# Designing a helical minibinder for an oxidoreductase-like domain

A surface that mixes greasy side chains with charged ones poses a chemical problem: a binder must cover the nonpolar parts without stranding the charges away from water or a partner. The target here, an oxidoreductase-like domain-containing protein from Comamonadaceae, offers such a surface, built from helices and loops. All the structures and outcomes below come from computation, and none has been measured in the laboratory.

Target sequence: MNPAVLRLQPLASLREARQCFAALQASASARQISLREPPAAPTTCCGRGCNGCVWEGFFAAAMYWQECALEALQS

Starting binder, 87 residues: SLAEFRRTLEPMFRAEMARLARELSEGRIDEEGLRFGFSHMLLRFFILARAMSAEGSPAEQEAYEDAVLRFYERGRRVVRRIVRENQ

In silico complex, binder last:
């Protein structure tokens, strides 16, 4: 069975990022594949606005983590 | 429109891939930095896709996201080639 969860998904909200982390971690666990830790969500604004710098960095890291996880699951 | 969205993304995609390739070849970033920069570009494309399709149906929103996925598939191949050529 090829689960559709192995498709790159947009991660432009914290909810989507957490859903993505959980789904890929579960898939990796079921296949006994080790994944690096997903990025930690920011706990405060960086002082320039919550959506301007620290949150963009988190979402970019989340996208990168997802790509790495998908490659690991495809090997 | 979707066609306008694709036309907007194309030059952005080409410029960012070229920028990342130059930075890698000049030693300003390593392979991980190249891959992270590519992921960051994709994030921006998805944000734009959502902004431009926000008032559309779920099917239209999915079509905008599928357009970004086409750039993702192209970009994966471009990144792999850039890494090989930087050996």
């Amino acid at each position: 069975m090829n689960p559709a969860v192995l498709r790159l998904q947009p991660l432009a909200s914290l909810r989507e990022a957490r859903q993505c982390f959980a789904a890929l971690q579960a898939s990796a666990s079921a296949r006994q594949i080790s994944l690096r830790e997903p990025p930690a969500a920011p706990t405060t604004c960086c002082g320039r606005g919550c959506n301007g710098c620290v949150w963009e960095g988190f979402f970019a890291a989340a996208m990168y983590w997802q790509e790495c996880a998908l490659e690991a699951l495809q090997s | 429109s979707l066609a306008e969205f694709r036309r907007t993304l194309e030059p952005m995609f080409r410029a960012e891939m070229a920028r990342l390739a130059r930075e890698l070849s000049e030693g300003r970033i390593d392979e991980e930095g190249l891959r992270f920069g590519f992921s960051h570009m994709l994030l921006r494309f998805f944000i734009l896709a959502r902004a431009m399709s926000a008032e559309g149906s779920p099917a239209e929103q999915e079509a905008y996201e599928d357009a970004v996925l086409r750039f993702y598939e192209r970009g994966r191949r471009v990144v792999r080639r850039i890494v090989r050529e930087n050996q």

At the start, the binder's helix 2 lies along the target's helical stretch from E56 to E67, while its helix 3 meets target loop residues R7 and L8. Every swap is made in the binder. Each step is compared with the reference, the best design up to that point.

## The middle of helix 2

Step 1. What happens with L42G/R44H?

Prediction: Affinity is lower, and the reference stays. Binder L42 only grazes target L8, M63 and E67, while binder R44 forms a salt bridge with target E56. The variant cannot be placed with confidence, so its contacts are unknown. Glycine tends to loosen a helix and histidine is mostly uncharged, so either swap could be responsible.

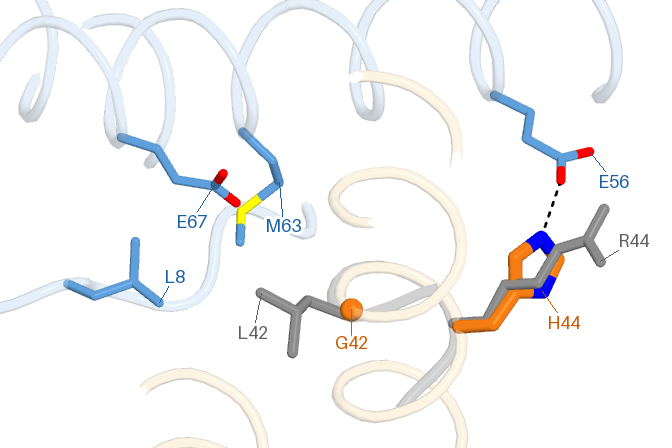
The L42G/R44H site near target L8, E56, M63 and E67, with old side chains in gray, new ones in orange and target residues in blue. Each close-up shows one of several predicted models, with close polar atoms joined by dashes; some don't hold up in repeat predictions, and the text doesn't count them.

Step 2. How does R35Y/F38Y/L42M fare?

Prediction: It underperforms badly in silico and is dropped. In the reference, binder R35 rests against target Y64, and binder F38 and L42 make only glancing contacts. Again no reliable binding arrangement emerges, and the loss cannot be traced to one swap.

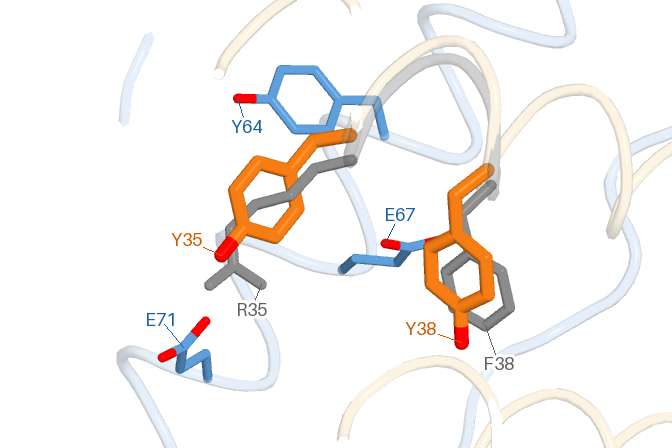
R35Y and F38Y, shown with target Y64, E67 and E71.

## Helix 3 and the target's loop

Step 3. Does the charge reversal E65R matter?

Prediction: The calculation sees essentially no difference, so the reference stands. Binder E65 just brushes target P10, whereas arginine settles against that proline. Meanwhile binder R50 gives up its own contact with P10 and its salt bridge to target E16. The gain and the losses may cancel.

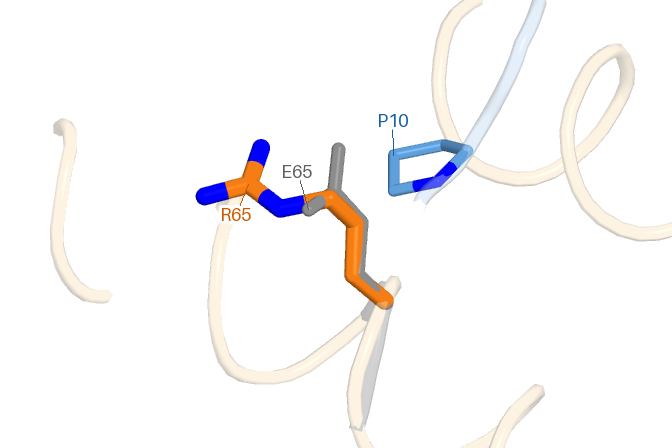
E65R beside target P10.

Step 4. What does E65T/Y72W do?

Prediction: The design is predicted to bind better and becomes the reference. Binder T65 stays at the fringe of target P10, as glutamate did. Binder Y72 lay against target L8 and E67, while the broader tryptophan ring covers target R7, L8 and L70. Elsewhere, binder E62 pairs with target R7, and binder R76 reaches target E67 and Q74, although binder S39 loses its hydrogen bond to E67. Wider nonpolar coverage is a plausible cause, but this step does not separate the swaps.

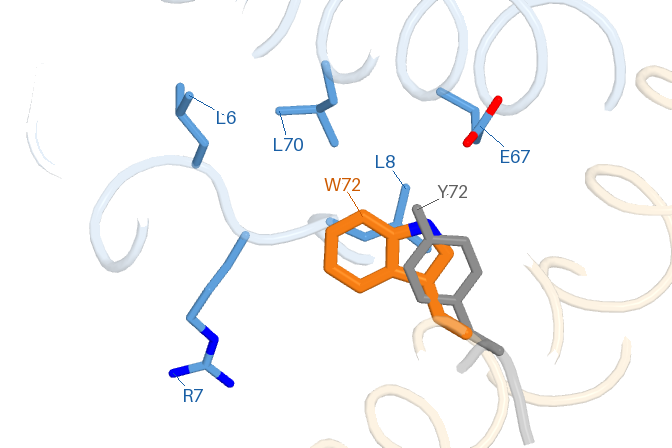
Y72W among target L6, R7, L8, E67 and L70.

## Helix 2 along the target's helical face

Step 5. What follows from I47R?

Prediction: A large predicted gain makes this the new reference. Binder I47 has no lasting contact with the target, but arginine is long enough to form a salt bridge with target E56. Binder F38 and F46 also pick up contacts with target E67 and Q9, respectively, while binder R50 lets go of target E16. The likely benefit is that an idle position now supplies a complementary charge.

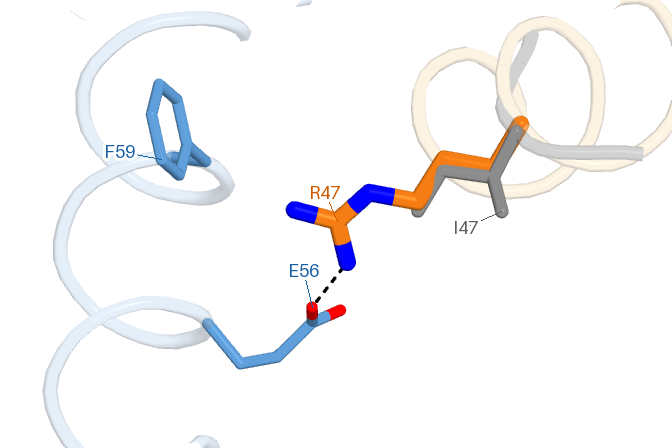
I47R with target E56 and F59.

Step 6. Where does H40P/L42R/R47A lead?

Prediction: It is strongly disfavored by the calculation and is not kept. In the reference, binder H40 hydrogen-bonds to target E56 and touches target A60, binder L42 leans on target L8, and binder R47 pairs with E56. The variant finds no convincing placement. Proline disrupts helices, arginine brings charge to a nonpolar contact, and alanine cannot form a salt bridge, so all three swaps are suspects.

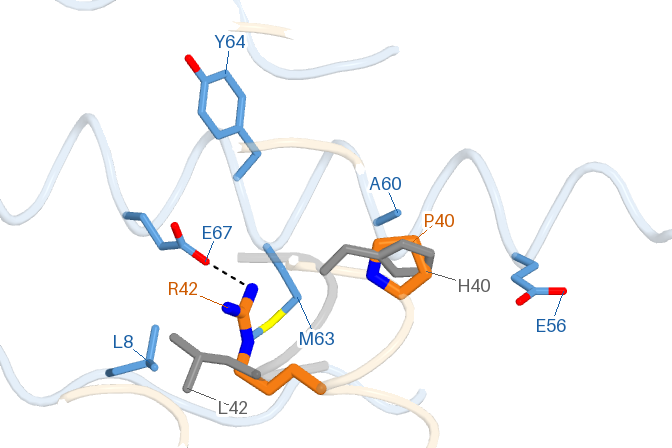
L42R and H40P, with target L8, E56, A60, M63, Y64 and E67.

Step 7. What about L42A/R47D/D66W?

Prediction: Affinity is much lower, and the reference holds. Binder A42 hardly reaches target L8. Binder D47 loses the salt bridge to target E56 and carries a charge that could repel it. Binder W66 still lies against target R7, but without the ion pair that aspartate made. Lost charge pairing probably contributes, though each swap's share is unknown.

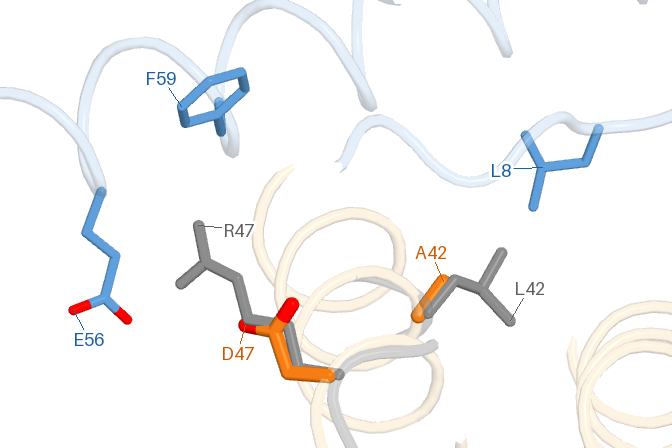
L42A and R47D near target L8, E56 and F59.

Step 8. How does F36M compare?

Prediction: It is predicted to bind far worse and is set aside. Binder M36 touches target A60, A61 and Y64 just as phenylalanine does, so its contacts alone do not explain the result. A rigid, flat ring may cover the small alanines and meet the tyrosine better than a flexible chain can. Farther away, binder L42 parts from target L8 and binder R76 from target E67.

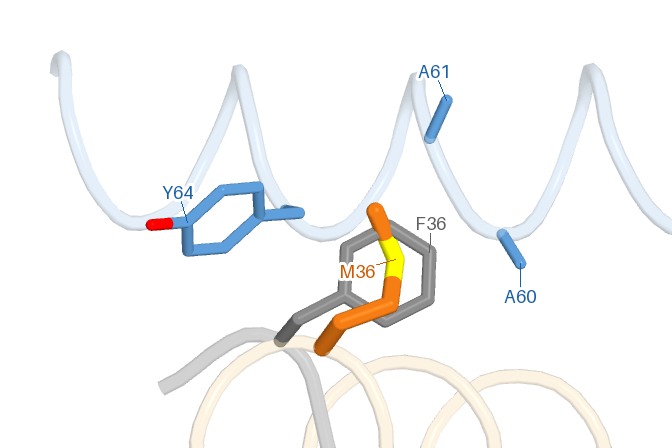
F36M against target A60, A61 and Y64.

Step 9. What is the effect of E32W/R50V?

Prediction: The result is a large predicted loss, leaving the reference unchanged. Binder W32 keeps the contact with target Y64 but cannot replace glutamate's salt bridge to target R36. Binder R50 only skimmed target A12, and valine makes no consistent contact. Binder F36 also comes away from Y64, perhaps crowded by the tryptophan, but neither swap is tested alone.

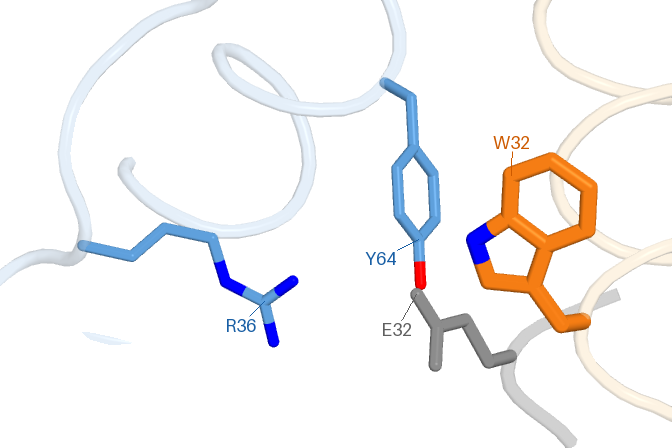
E32W next to target R36 and Y64.

## The aromatic residues around target L8

Step 10. What does W72H change?

Prediction: Affinity is lower, so tryptophan stays. In the reference, binder W72 covers target R7, L8 and L70 and hydrogen-bonds to target E67. Histidine preserves the hydrogen bond and the L8 contact but no longer reaches R7 or L70. This suggests that the breadth of the ring matters beyond its ability to hydrogen-bond.

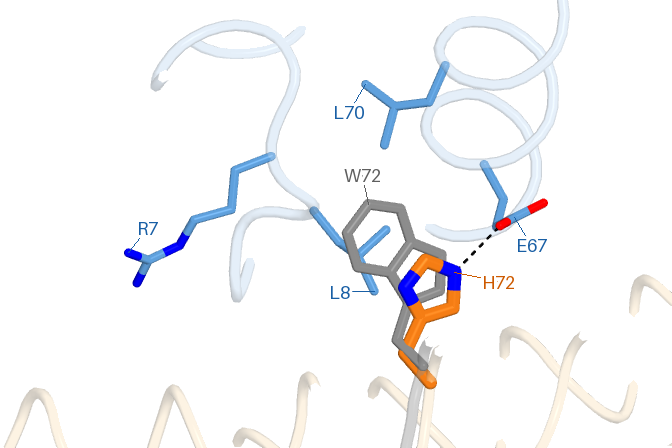
W72H with target R7, L8, E67 and L70.

Step 11. What comes of adding a hydroxyl with F46Y?

Prediction: The variant heavily underperforms in silico and is discarded. Binder F46 nestles among target L8, Q9, P10 and M63. Tyrosine instead lies on target P10, L11 and A12 and hydrogen-bonds to target E16. The whole binder shifts, and binder E32 and F36 lose touch with target Y64. The hydroxyl seems to fit poorly in the original niche, and the new hydrogen bond does not make up for the move.

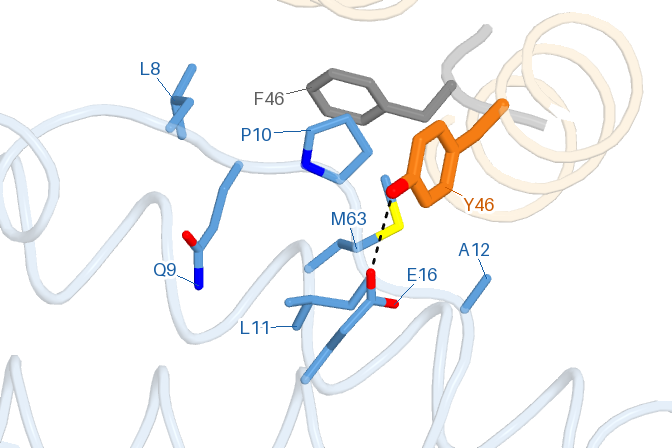
F46Y with target L8, Q9, P10, L11, A12, E16 and M63.

## Positions 47, 72 and 43 across the interface

Step 12. How does R47L perform?

Prediction: Predicted affinity falls steeply, and arginine is retained. Binder L47 gives up the salt bridge to target E56 and only brushes target A12. Binder R50 regains its pairing with target E16, evidently without compensating. Together with step 5, this points to charge and reach as the useful properties at position 47.

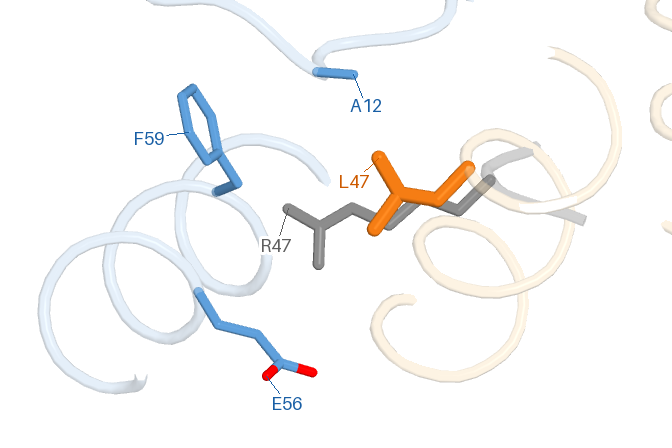
R47L near target A12, E56 and F59.

Step 13. What results from R47I/W72Y?

Prediction: The calculation strongly disfavors it, and the reference remains. Both positions return to their starting residues. Binder I47 makes no persistent contact, and binder Y72 rests on target L8 and E67 without reaching R7 or L70. Binder R44 takes up a salt bridge with target E56, but this apparently cannot offset what is lost.

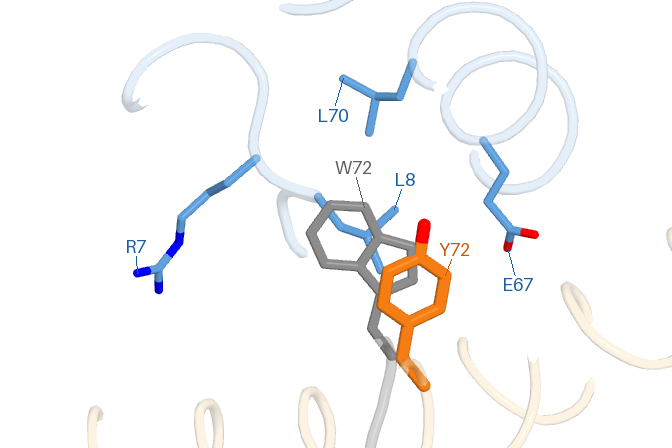
W72Y with target R7, L8, E67 and L70.

Step 14. What does L43N do?

Prediction: It is predicted to bind worse and is not carried forward. Binder L43 spans target F59, A60 and M63, whereas the small, polar asparagine touches only M63. Binder H40 also loses hold of target E56 and A60. Asparagine probably offers too little hydrocarbon to cover this patch.

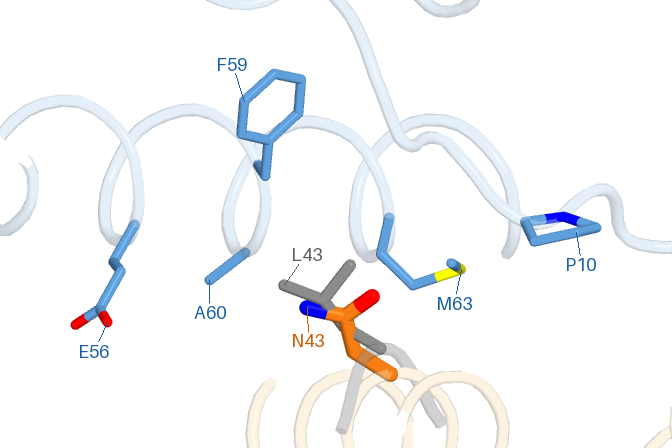
L43N with target P10, E56, F59, A60 and M63.

Step 15. And L43M?

Prediction: Affinity is about level, so the reference keeps leucine. Binder M43 preserves the contacts with target F59, A60 and M63 and extends to target E56, though it has no charge to pair with it. Contacts elsewhere come and go. The position appears to tolerate a different shape if the nonpolar patch stays covered.

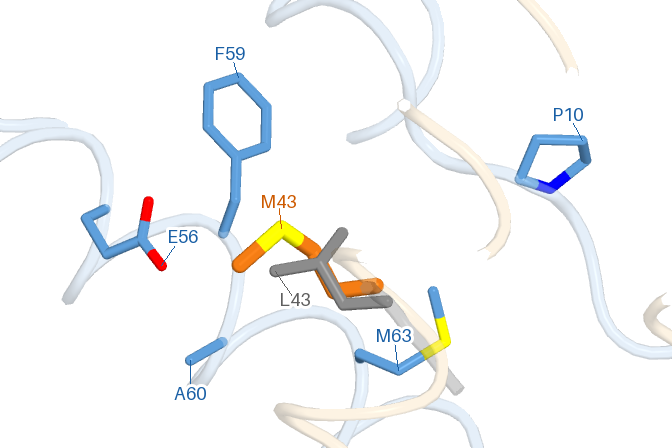
L43M with target P10, E56, F59, A60 and M63.

Step 16. What happens with R6E/S39A/L43R?

Prediction: The design outperforms the reference in silico and replaces it. Binder position 6, in helix 1, has no stable target contact before or after. Binder A39 sits against target M63 and Y64, as serine did. Binder R43 lays its hydrocarbon stem on target F59 and M63 and forms a salt bridge with target E56, while binder E32 releases target R36 and Y64. Arginine may succeed by combining coverage with charge, but the gain belongs to the three swaps together.

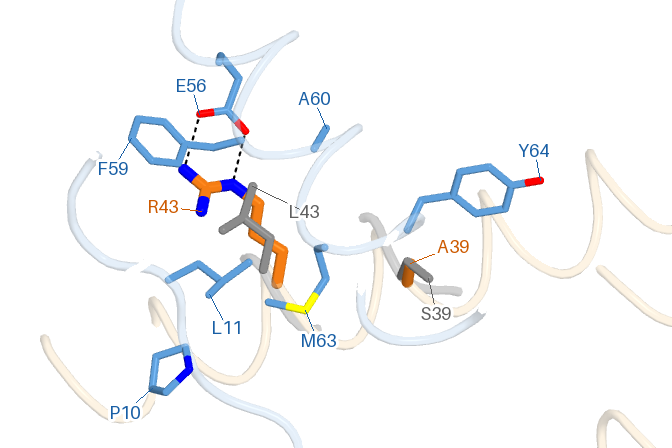
L43R and S39A with target P10, L11, E56, F59, A60, M63 and Y64.

## The whole interface

The best design is the one from step 16, carrying R6E/S39A/L43R/I47R/E65T/Y72W. Its predicted affinity is far higher than that of the starting binder, and its interface is modelled with confidence.

Final binder: SLAEFERTLEPMFRAEMARLARELSEGRIDEEGLRFGFAHMLRRFFRLARAMSAEGSPAEQEAYTDAVLRFWERGRRVVRRIVRENQ

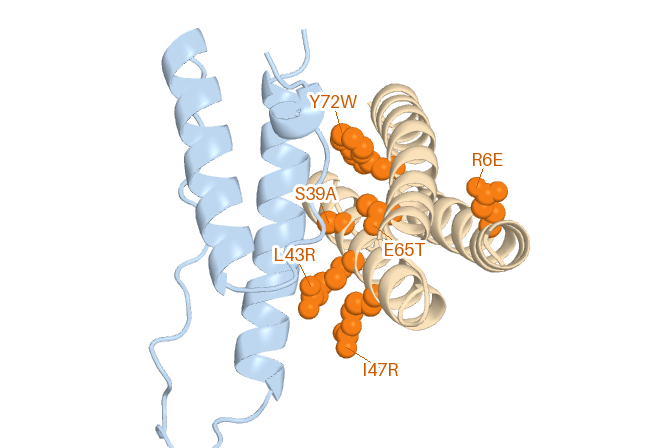
The final complex, with the target in pale blue, the binder in pale orange and the side chains that differ from the start as orange spheres.

## What this target wants from a binder

The predictions favor long, positively charged side chains facing target E56. The clearest case is arginine at binder position 47. Position 43 needs enough hydrocarbon to cover target F59 and M63: leucine and methionine do about equally well, and arginine, tested only alongside other swaps, also reaches E56.

They also favor particular rings in the binder: F36 over target A60 and Y64, F46 between the target's L8–P10 loop and M63, and W72 across target R7, L8 and L70. Around these, the final model places binder L42 and L69 on target L8, pairs binder D66 with target R7, and links binder R76 and R80 to target E71 and Q74. These supporting positions are not tested individually.

The calculations argue against methionine at binder position 36, asparagine at 43, tyrosine at 46, leucine or isoleucine at 47, and histidine at 72. Every design that replaces binder L42 also fares worse, though always with other swaps present, so keeping that leucine is the cautious choice.